# Designing a nanobody against an HMA domain

The target is an HMA domain-containing protein from Lactobacillaceae: MVKVTMTLGQLSCPSCLTKIQKVIEKQTGVTDVQTLFNAGKLKTVIDQEKIQAKDLAHIIEQLGYTVEKITIKEQ

The starting nanobody, numbered sequentially along its chain, is: EVQLVESGGGLVEAGGSLRLSCVASGLVNSILSMAWFRQVPGQEREFVSHIDSLKDTTYYADSVKGRFTISRDNAKNAMYLQMNELKPDDTAVYYCAASTTYEPLMISVSDYDFWGQGTQVTVSS

Folding the sequences together gives this model.
Amino acid sequence: MVKVTMTLGQLSCPSCLTKIQKVIEKQTGVTDVQTLFNAGKLKTVIDQEKIQAKDLAHIIEQLGYTVEKITIKEQ
Amino acid sequence: EVQLVESGGGLVEAGGSLRLSCVASGLVNSILSMAWFRQVPGQEREFVSHIDSLKDTTYYADSVKGRFTISRDNAKNAMYLQMNELKPDDTAVYYCAASTTYEPLMISVSDYDFWGQGTQVTVSS
Repeated sequence: MVKVTMTLGQLSCPSCLTKIQKVIEKQTGVTDVQTLFNAGKLKTVIDQEKIQAKDLAHIIEQLGYTVEKITIKEQ
Repeated sequence: EVQLVESGGGLVEAGGSLRLSCVASGLVNSILSMAWFRQVPGQEREFVSHIDSLKDTTYYADSVKGRFTISRDNAKNAMYLQMNELKPDDTAVYYCAASTTYEPLMISVSDYDFWGQGTQVTVSS
């Protein structure tokens, strides 16, 4: 399990993050999803045997938003 | 923890070619960016090229653009630097570097947390 922090661009409203969070929460291997609108960040814990940070970034970009930065930390 | 091992350095005549390899091991799924740097004794490490794991976006220092090509092979957890039209000024120890961060313009030594031991490239005139 690793902690992933993503900095997102092109956020126009708080409900955009709620939409992103709901989609990300449904992915197998994803837990503890948090969104921080003022910071423009999404934080989560992932099982790298089930899903990778780049898969989440791809999903977010398919929703029409930009992933500007990703950081992965071991737990 | 990530370990990086470079190979493929050596002695080559000016105008020649070399291909460097960097093989990553350990927590390789967390690597989001990889780069090549080079260093001449008595100087700071110089950025050569970068590739990210997200979009395979590449970037090159002006001094090597058009002559060097960075690539990677995810199945082998490897990154390569194809060096063509080598010049004596390309002589250096070449280092592989990796980061668990993705962001634009990762061209500084401080952007990278994991480093290989380096491989010597020597270009004779």

All structures and binding outcomes here are computed rather than measured.

Variant 1. The first mutation takes the binder's serine 30 to lysine. This CDR1 serine hydrogen-bonds to target Gln48 and rests against target Ile72. Predicted binding drops sharply, so the starting design remains the current lead. The model cannot place this binder reliably, perhaps because a long, charged side chain does not fit where serine does.

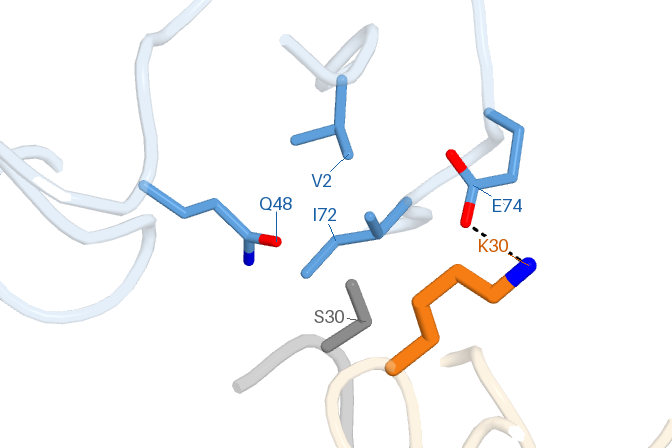
Serine 30 to lysine near target Gln48 and Ile72, with the old side chain gray, the new one orange and target residues blue. The close-ups each come from a single predicted structure, whose polar contacts are dashed; the description keeps to bonds found in a majority of the models.

Variant 2. Serine 33 to valine changes a CDR1 residue with no steady target contact. It yields a binder predicted to grip more firmly, which becomes the current lead. Valine makes no steady contact either, so the interface offers no explanation.

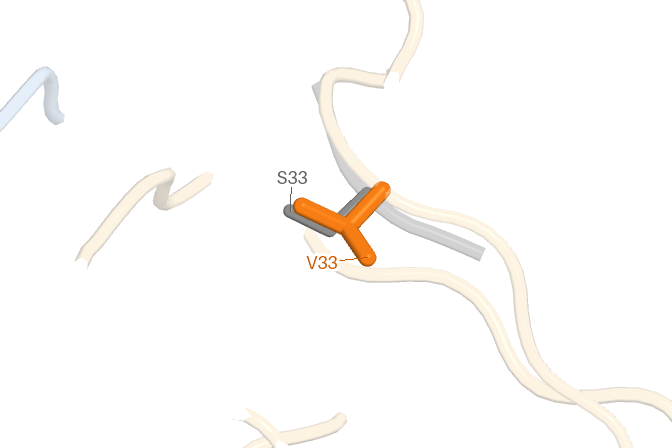
Serine 33 to valine, with no target residue close enough to draw.

Variant 3. CDR1 changes leucine 27 to proline and leucine 32 to phenylalanine, while CDR3 changes threonine 101 to valine and proline 104 to leucine. On the target, Leu27 touches Glu74, Leu32 touches Ile70 and Ile72, Thr101 touches Lys69, and Pro104 grazes Glu68. The modelled complex is greatly destabilized, and the set is dropped. No dependable binding geometry emerges, and no single mutation can be blamed.

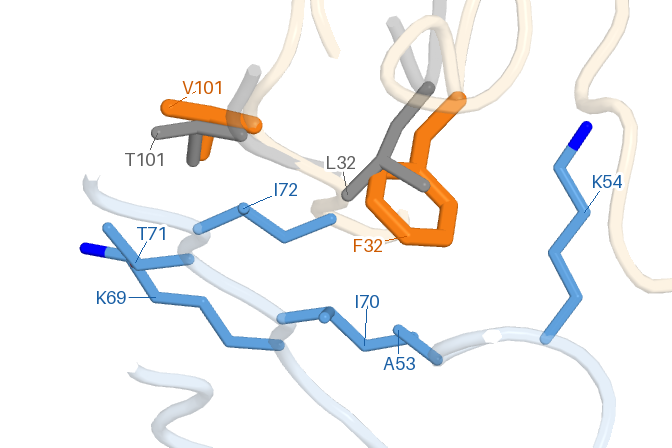
Leucine 32 to phenylalanine and threonine 101 to valine, near target Lys69, Ile70 and Ile72.

Variant 4. Lysine 55 to histidine, in CDR2, is paired with isoleucine 107 to valine, in CDR3. Lys55 forms a salt bridge with target Glu61, while Ile107 has no steady contact. The pair seems to enhance predicted affinity, and both are kept. His55 hydrogen-bonds to Glu61, and binder Leu54 gains contacts with target Ala57 and His58. The shorter histidine may let CDR2 settle against this helix, though Val107 could contribute indirectly.

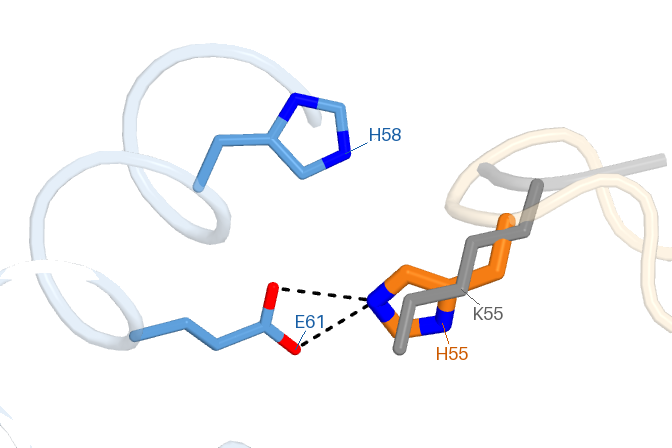
Lysine 55 to histidine, beside target His58 and Glu61.

Variant 5. CDR2 changes serine 53 to aspartate and aspartate 56 to glycine, while CDR3 changes proline 104 to arginine and leucine 105 to glycine. Ser53 grazes target Lys54, Pro104 grazes target Glu68, and the others lack steady contacts. This sequence is predicted to bind more tightly, and all four mutations join the current lead. Asp53 forms a salt bridge with Lys54, and a like-charge approach between that lysine and binder Arg72 disappears. Better charge matching may help, but the four effects cannot be separated.

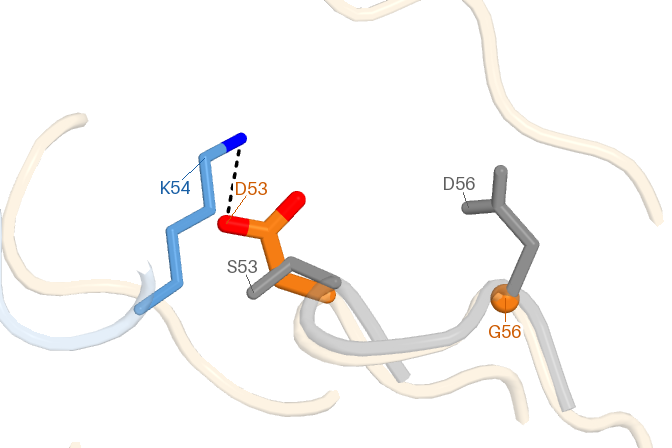
Serine 53 to aspartate and aspartate 56 to glycine, with target Lys54.

Variant 6. Aspartate 53 to tryptophan replaces the partner of target Lys54, and arginine 104 to glutamate changes a residue that skims target Glu68. According to the prediction, the binder becomes worse at holding the target, so neither is kept. Trp53 hardly reaches Lys54, and Glu104 puts an acid near another acid. The lost salt bridge, the added bulk or repulsion could each matter.

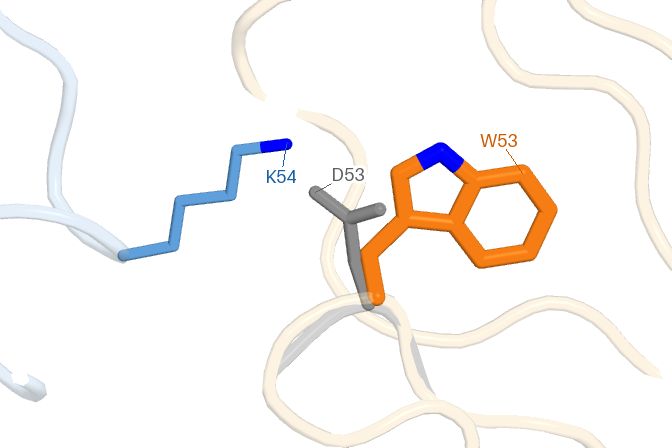
Aspartate 53 to tryptophan, with target Lys54.

Variant 7. Aspartate 53 to serine again replaces the salt-bridging residue, alongside aspartate 113 to glutamine at a CDR3 position without steady contact. Predicted binding basically goes nowhere, and the current lead stands. Ser53 only brushes target Lys54. Unless Gln113 compensates, the salt bridge is dispensable, which cautions against crediting it for variant 5.

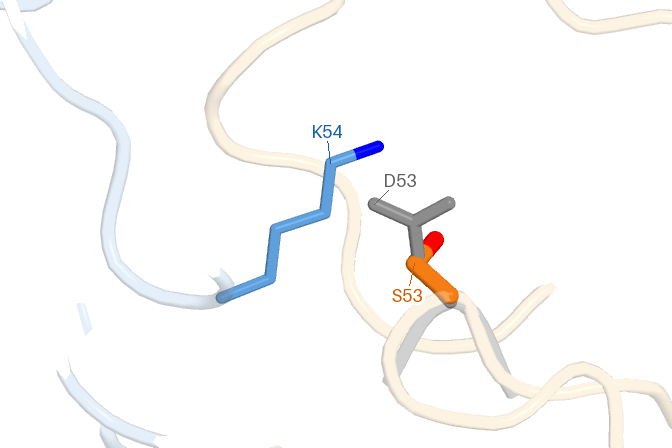
Aspartate 53 to serine, with target Lys54.

Variant 8. Asparagine 29 to arginine comes with serine 30, tyrosine 102 and glutamate 103 each to phenylalanine. Asn29 and Ser30 meet target Gln48, Tyr102 lies against target Lys69 and Ile70, and Glu103 salt-bridges that lysine. The resulting binder is expected to grip far less firmly and is discarded. Arg29 hydrogen-bonds to Gln48, Phe30 spreads over target Val2 and Ile72 through Glu74, and Phe102 retains a backbone bond to Ile70. However, the hydrogen bond from position 30 and the salt bridge from 103 vanish, suggesting that extra nonpolar contact cannot replace them.

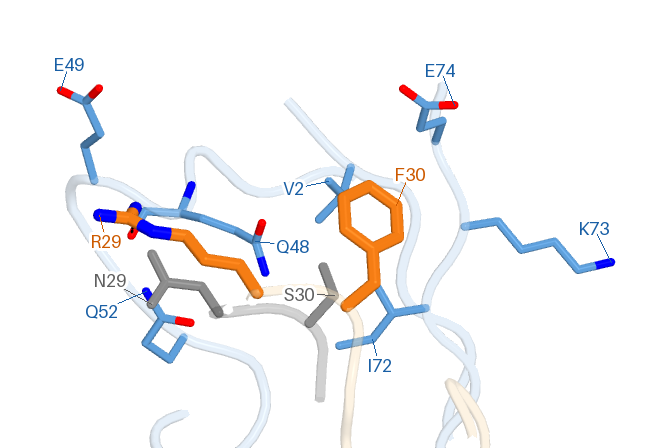
Serine 30 to phenylalanine and asparagine 29 to arginine, near target Val2, Gln48, Ile72 and Glu74.

Variant 9. Leucine 32 to tyrosine alters the residue resting on target Ile70 and Ile72, and arginine 104 to tyrosine alters the one skirting target Glu68. The computed outcome is a much less stable complex, so both are rejected. No trustworthy structure results. Crowding at position 32 is plausible, since leucine already lies against the target.

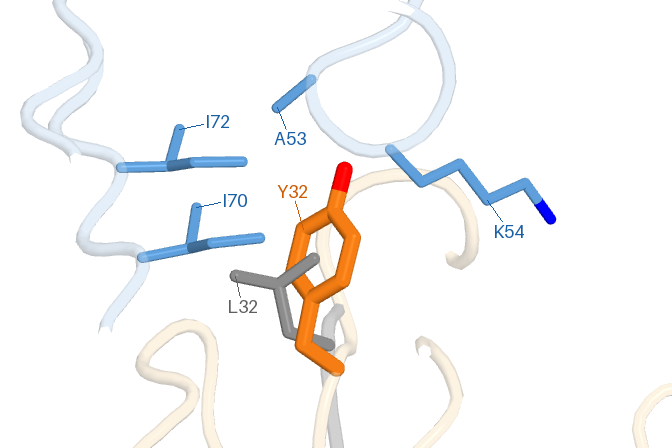
Leucine 32 to tyrosine, near target Ala53, Lys54, Ile70 and Ile72.

Variant 10. Asparagine 29 to lysine changes a CDR1 residue touching target Gln48. It seems to leave predicted affinity intact and is not adopted. Lys29 keeps that contact and adds a salt bridge to target Glu49. Exposed charge pairs often gain little, because water competes for both partners.

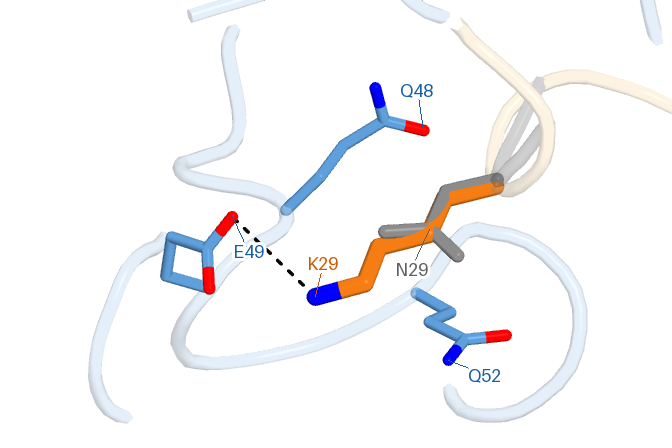
Asparagine 29 to lysine, near target Gln48, Glu49 and Gln52.

Variant 11. The mutations are leucine 27 to asparagine, leucine 32 to valine, threonine 100 to phenylalanine and glutamate 103 to serine. The leucines touch target Glu74 and the Ile70/Ile72 pair respectively, Thr100 hydrogen-bonds to the target's Ile72 backbone, and Glu103 pairs with target Lys69. This sequence is modelled to bind more loosely and is set aside. Asn27 gains a hydrogen bond to Glu74, and Val32 keeps both isoleucine contacts. Phe100 loses threonine's side-chain bond, however, and the salt bridges to target Lys69 and Lys54 disappear, which together may outweigh the gain.

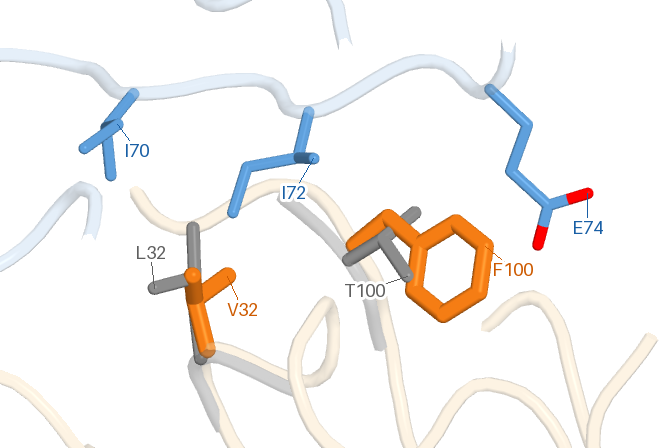
Threonine 100 to phenylalanine and leucine 32 to valine, near target Ile70, Ile72 and Glu74.

Variant 12. Serine 30 to proline and aspartate 53 to isoleucine replace the polar partners of target Gln48 and Lys54. The prediction makes this binder much worse at holding the target, and the current lead stays. Pro30 still touches target Ile72 but loses the Gln48 bond, while Ile53 scarcely meets Lys54. Variant 1 makes position 30 a likely cause, though isoleucine may share the blame.

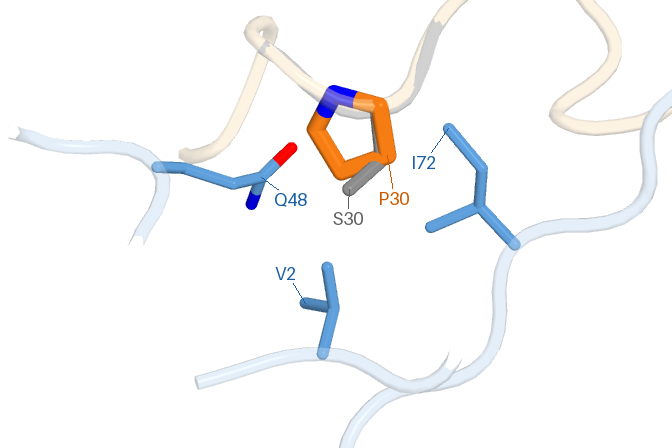
Serine 30 to proline, near target Val2, Gln48 and Ile72.

Variant 13. Valine 33 to serine reverses an earlier mutation, at a position without steady target contact. Basically, this leaves predicted binding where it is, and valine stays. Serine also makes no steady contact, so valine's earlier benefit may depend on the surrounding sequence.

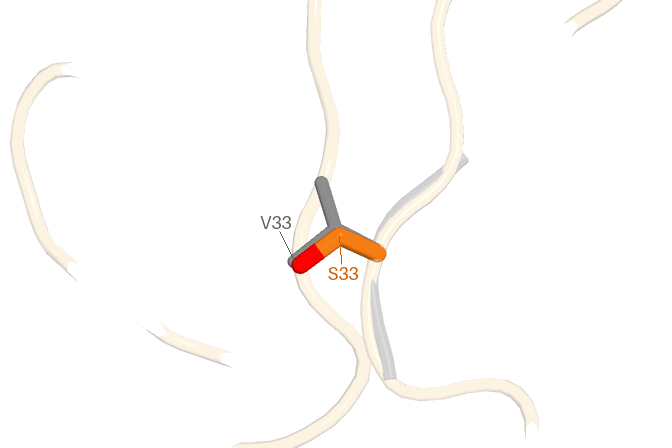
Valine 33 to serine, with no target residue within drawing range.

Variant 14. Leucine 32 to tyrosine comes with arginine 104 to lysine. Leu32 covers target Ile70 and Ile72, while Arg104 brushes target Glu68. The pair yields a far weaker predicted grip and is dropped. Tyr32 trades Ile70 for target Ala53, and binder Thr100 loses its backbone-to-backbone bond with Ile72. The larger ring probably pries CDR3 away from the target strand.

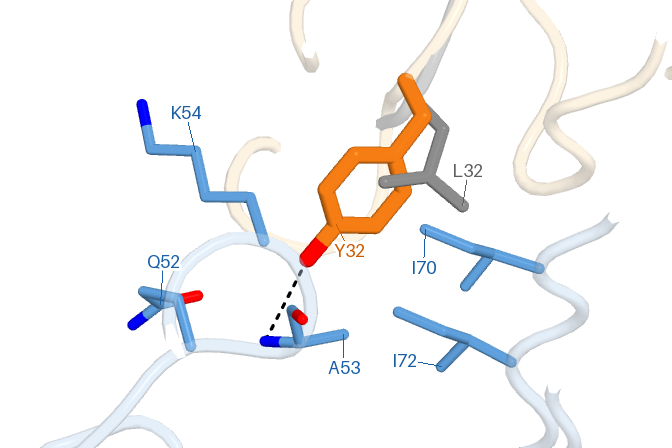
Leucine 32 to tyrosine, among target Gln52, Ala53, Lys54, Ile70 and Ile72.

Variant 15. Arginine 104 to lysine now appears alone, at the fringe by target Glu68. The modelled complex is about as stable as before, and arginine is retained. Lysine keeps the charge and the glancing contact, which points to Tyr32 as the cause of variant 14's loss.

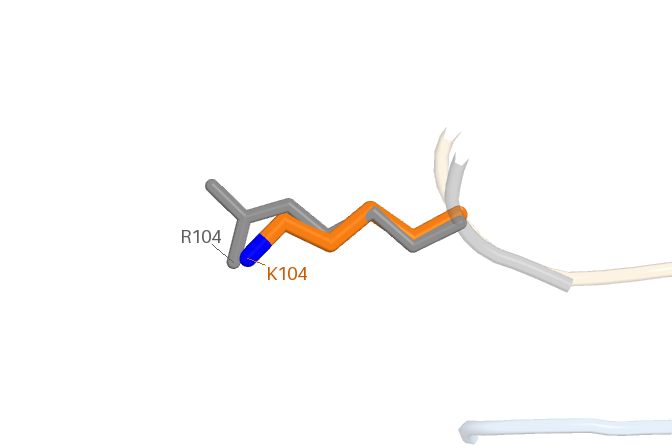
Arginine 104 to lysine, with no target residue near enough to show.

Variant 16. The mutations are asparagine 29 to histidine, leucine 32 to valine, threonine 101 to aspartate and tyrosine 102 to serine. On the target, Asn29 touches Gln48, Leu32 touches Ile70 and Ile72, Thr101 touches Lys69, and Tyr102 touches Lys69 and Ile70. The set seems to diminish predicted affinity greatly and is rejected. His29 and Asp101 hydrogen-bond to target Gln52 and Thr71 respectively. Ser102 bonds to the Ile70 backbone but lacks tyrosine's packing, and binder Glu103 switches from target Lys69 to Lys41. New hydrogen bonds apparently cannot offset this rearrangement.

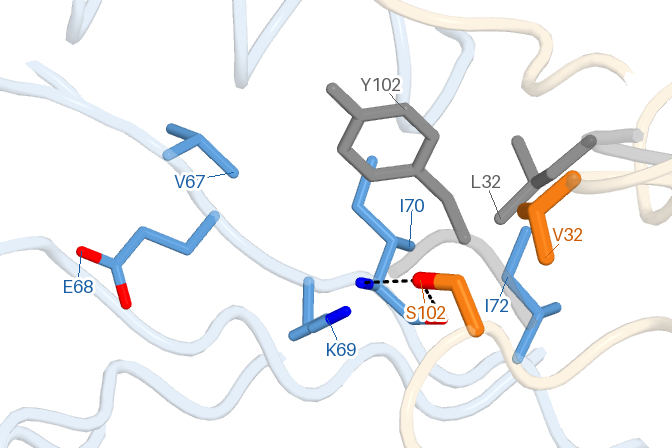
Tyrosine 102 to serine and leucine 32 to valine, along target Val67, Glu68, Lys69, Ile70 and Ile72.

The best design overall is variant 5, with a confidently modelled interface and far stronger predicted binding than the start: EVQLVESGGGLVEAGGSLRLSCVASGLVNSILVMAWFRQVPGQEREFVSHIDDLHGTTYYADSVKGRFTISRDNAKNAMYLQMNELKPDDTAVYYCAASTTYERGMVSVSDYDFWGQGTQVTVSS

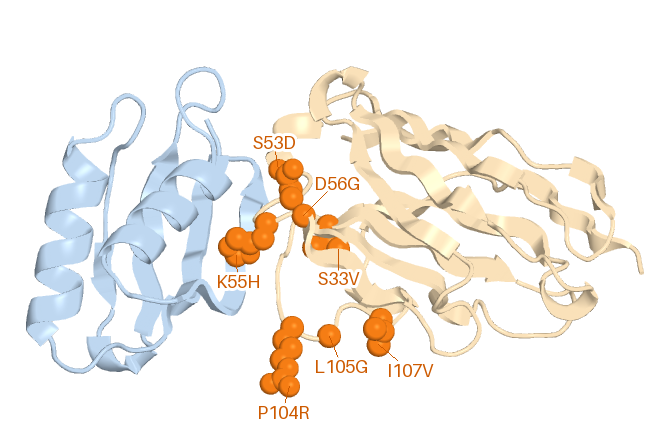
The final complex, with the target pale blue, the binder pale orange and side chains that differ from the start as orange spheres.

The predictions favor a binder that pairs with the target's strand, using the backbones of binder Thr100 and Tyr102 to bond to Ile72 and Ile70. They favor leucine at binder position 32 over those isoleucines, and a small hydrogen-bonding serine at 30 beside target Gln48. Less directly, they support threonine's hydroxyl at 100, an aromatic ring at 102 and an acid at 103 facing target Lys69.

Along the target's helix, the favored arrangement has binder Leu54 against Ala57, His55 bonding to Glu61, and a small aspartate or serine at 53 near Lys54. Binder positions 29 and 104 tolerate lysine. The changes to avoid are aromatic rings at 32, replacements for Ser30, and combinations that buy new contacts by giving up the existing polar ones.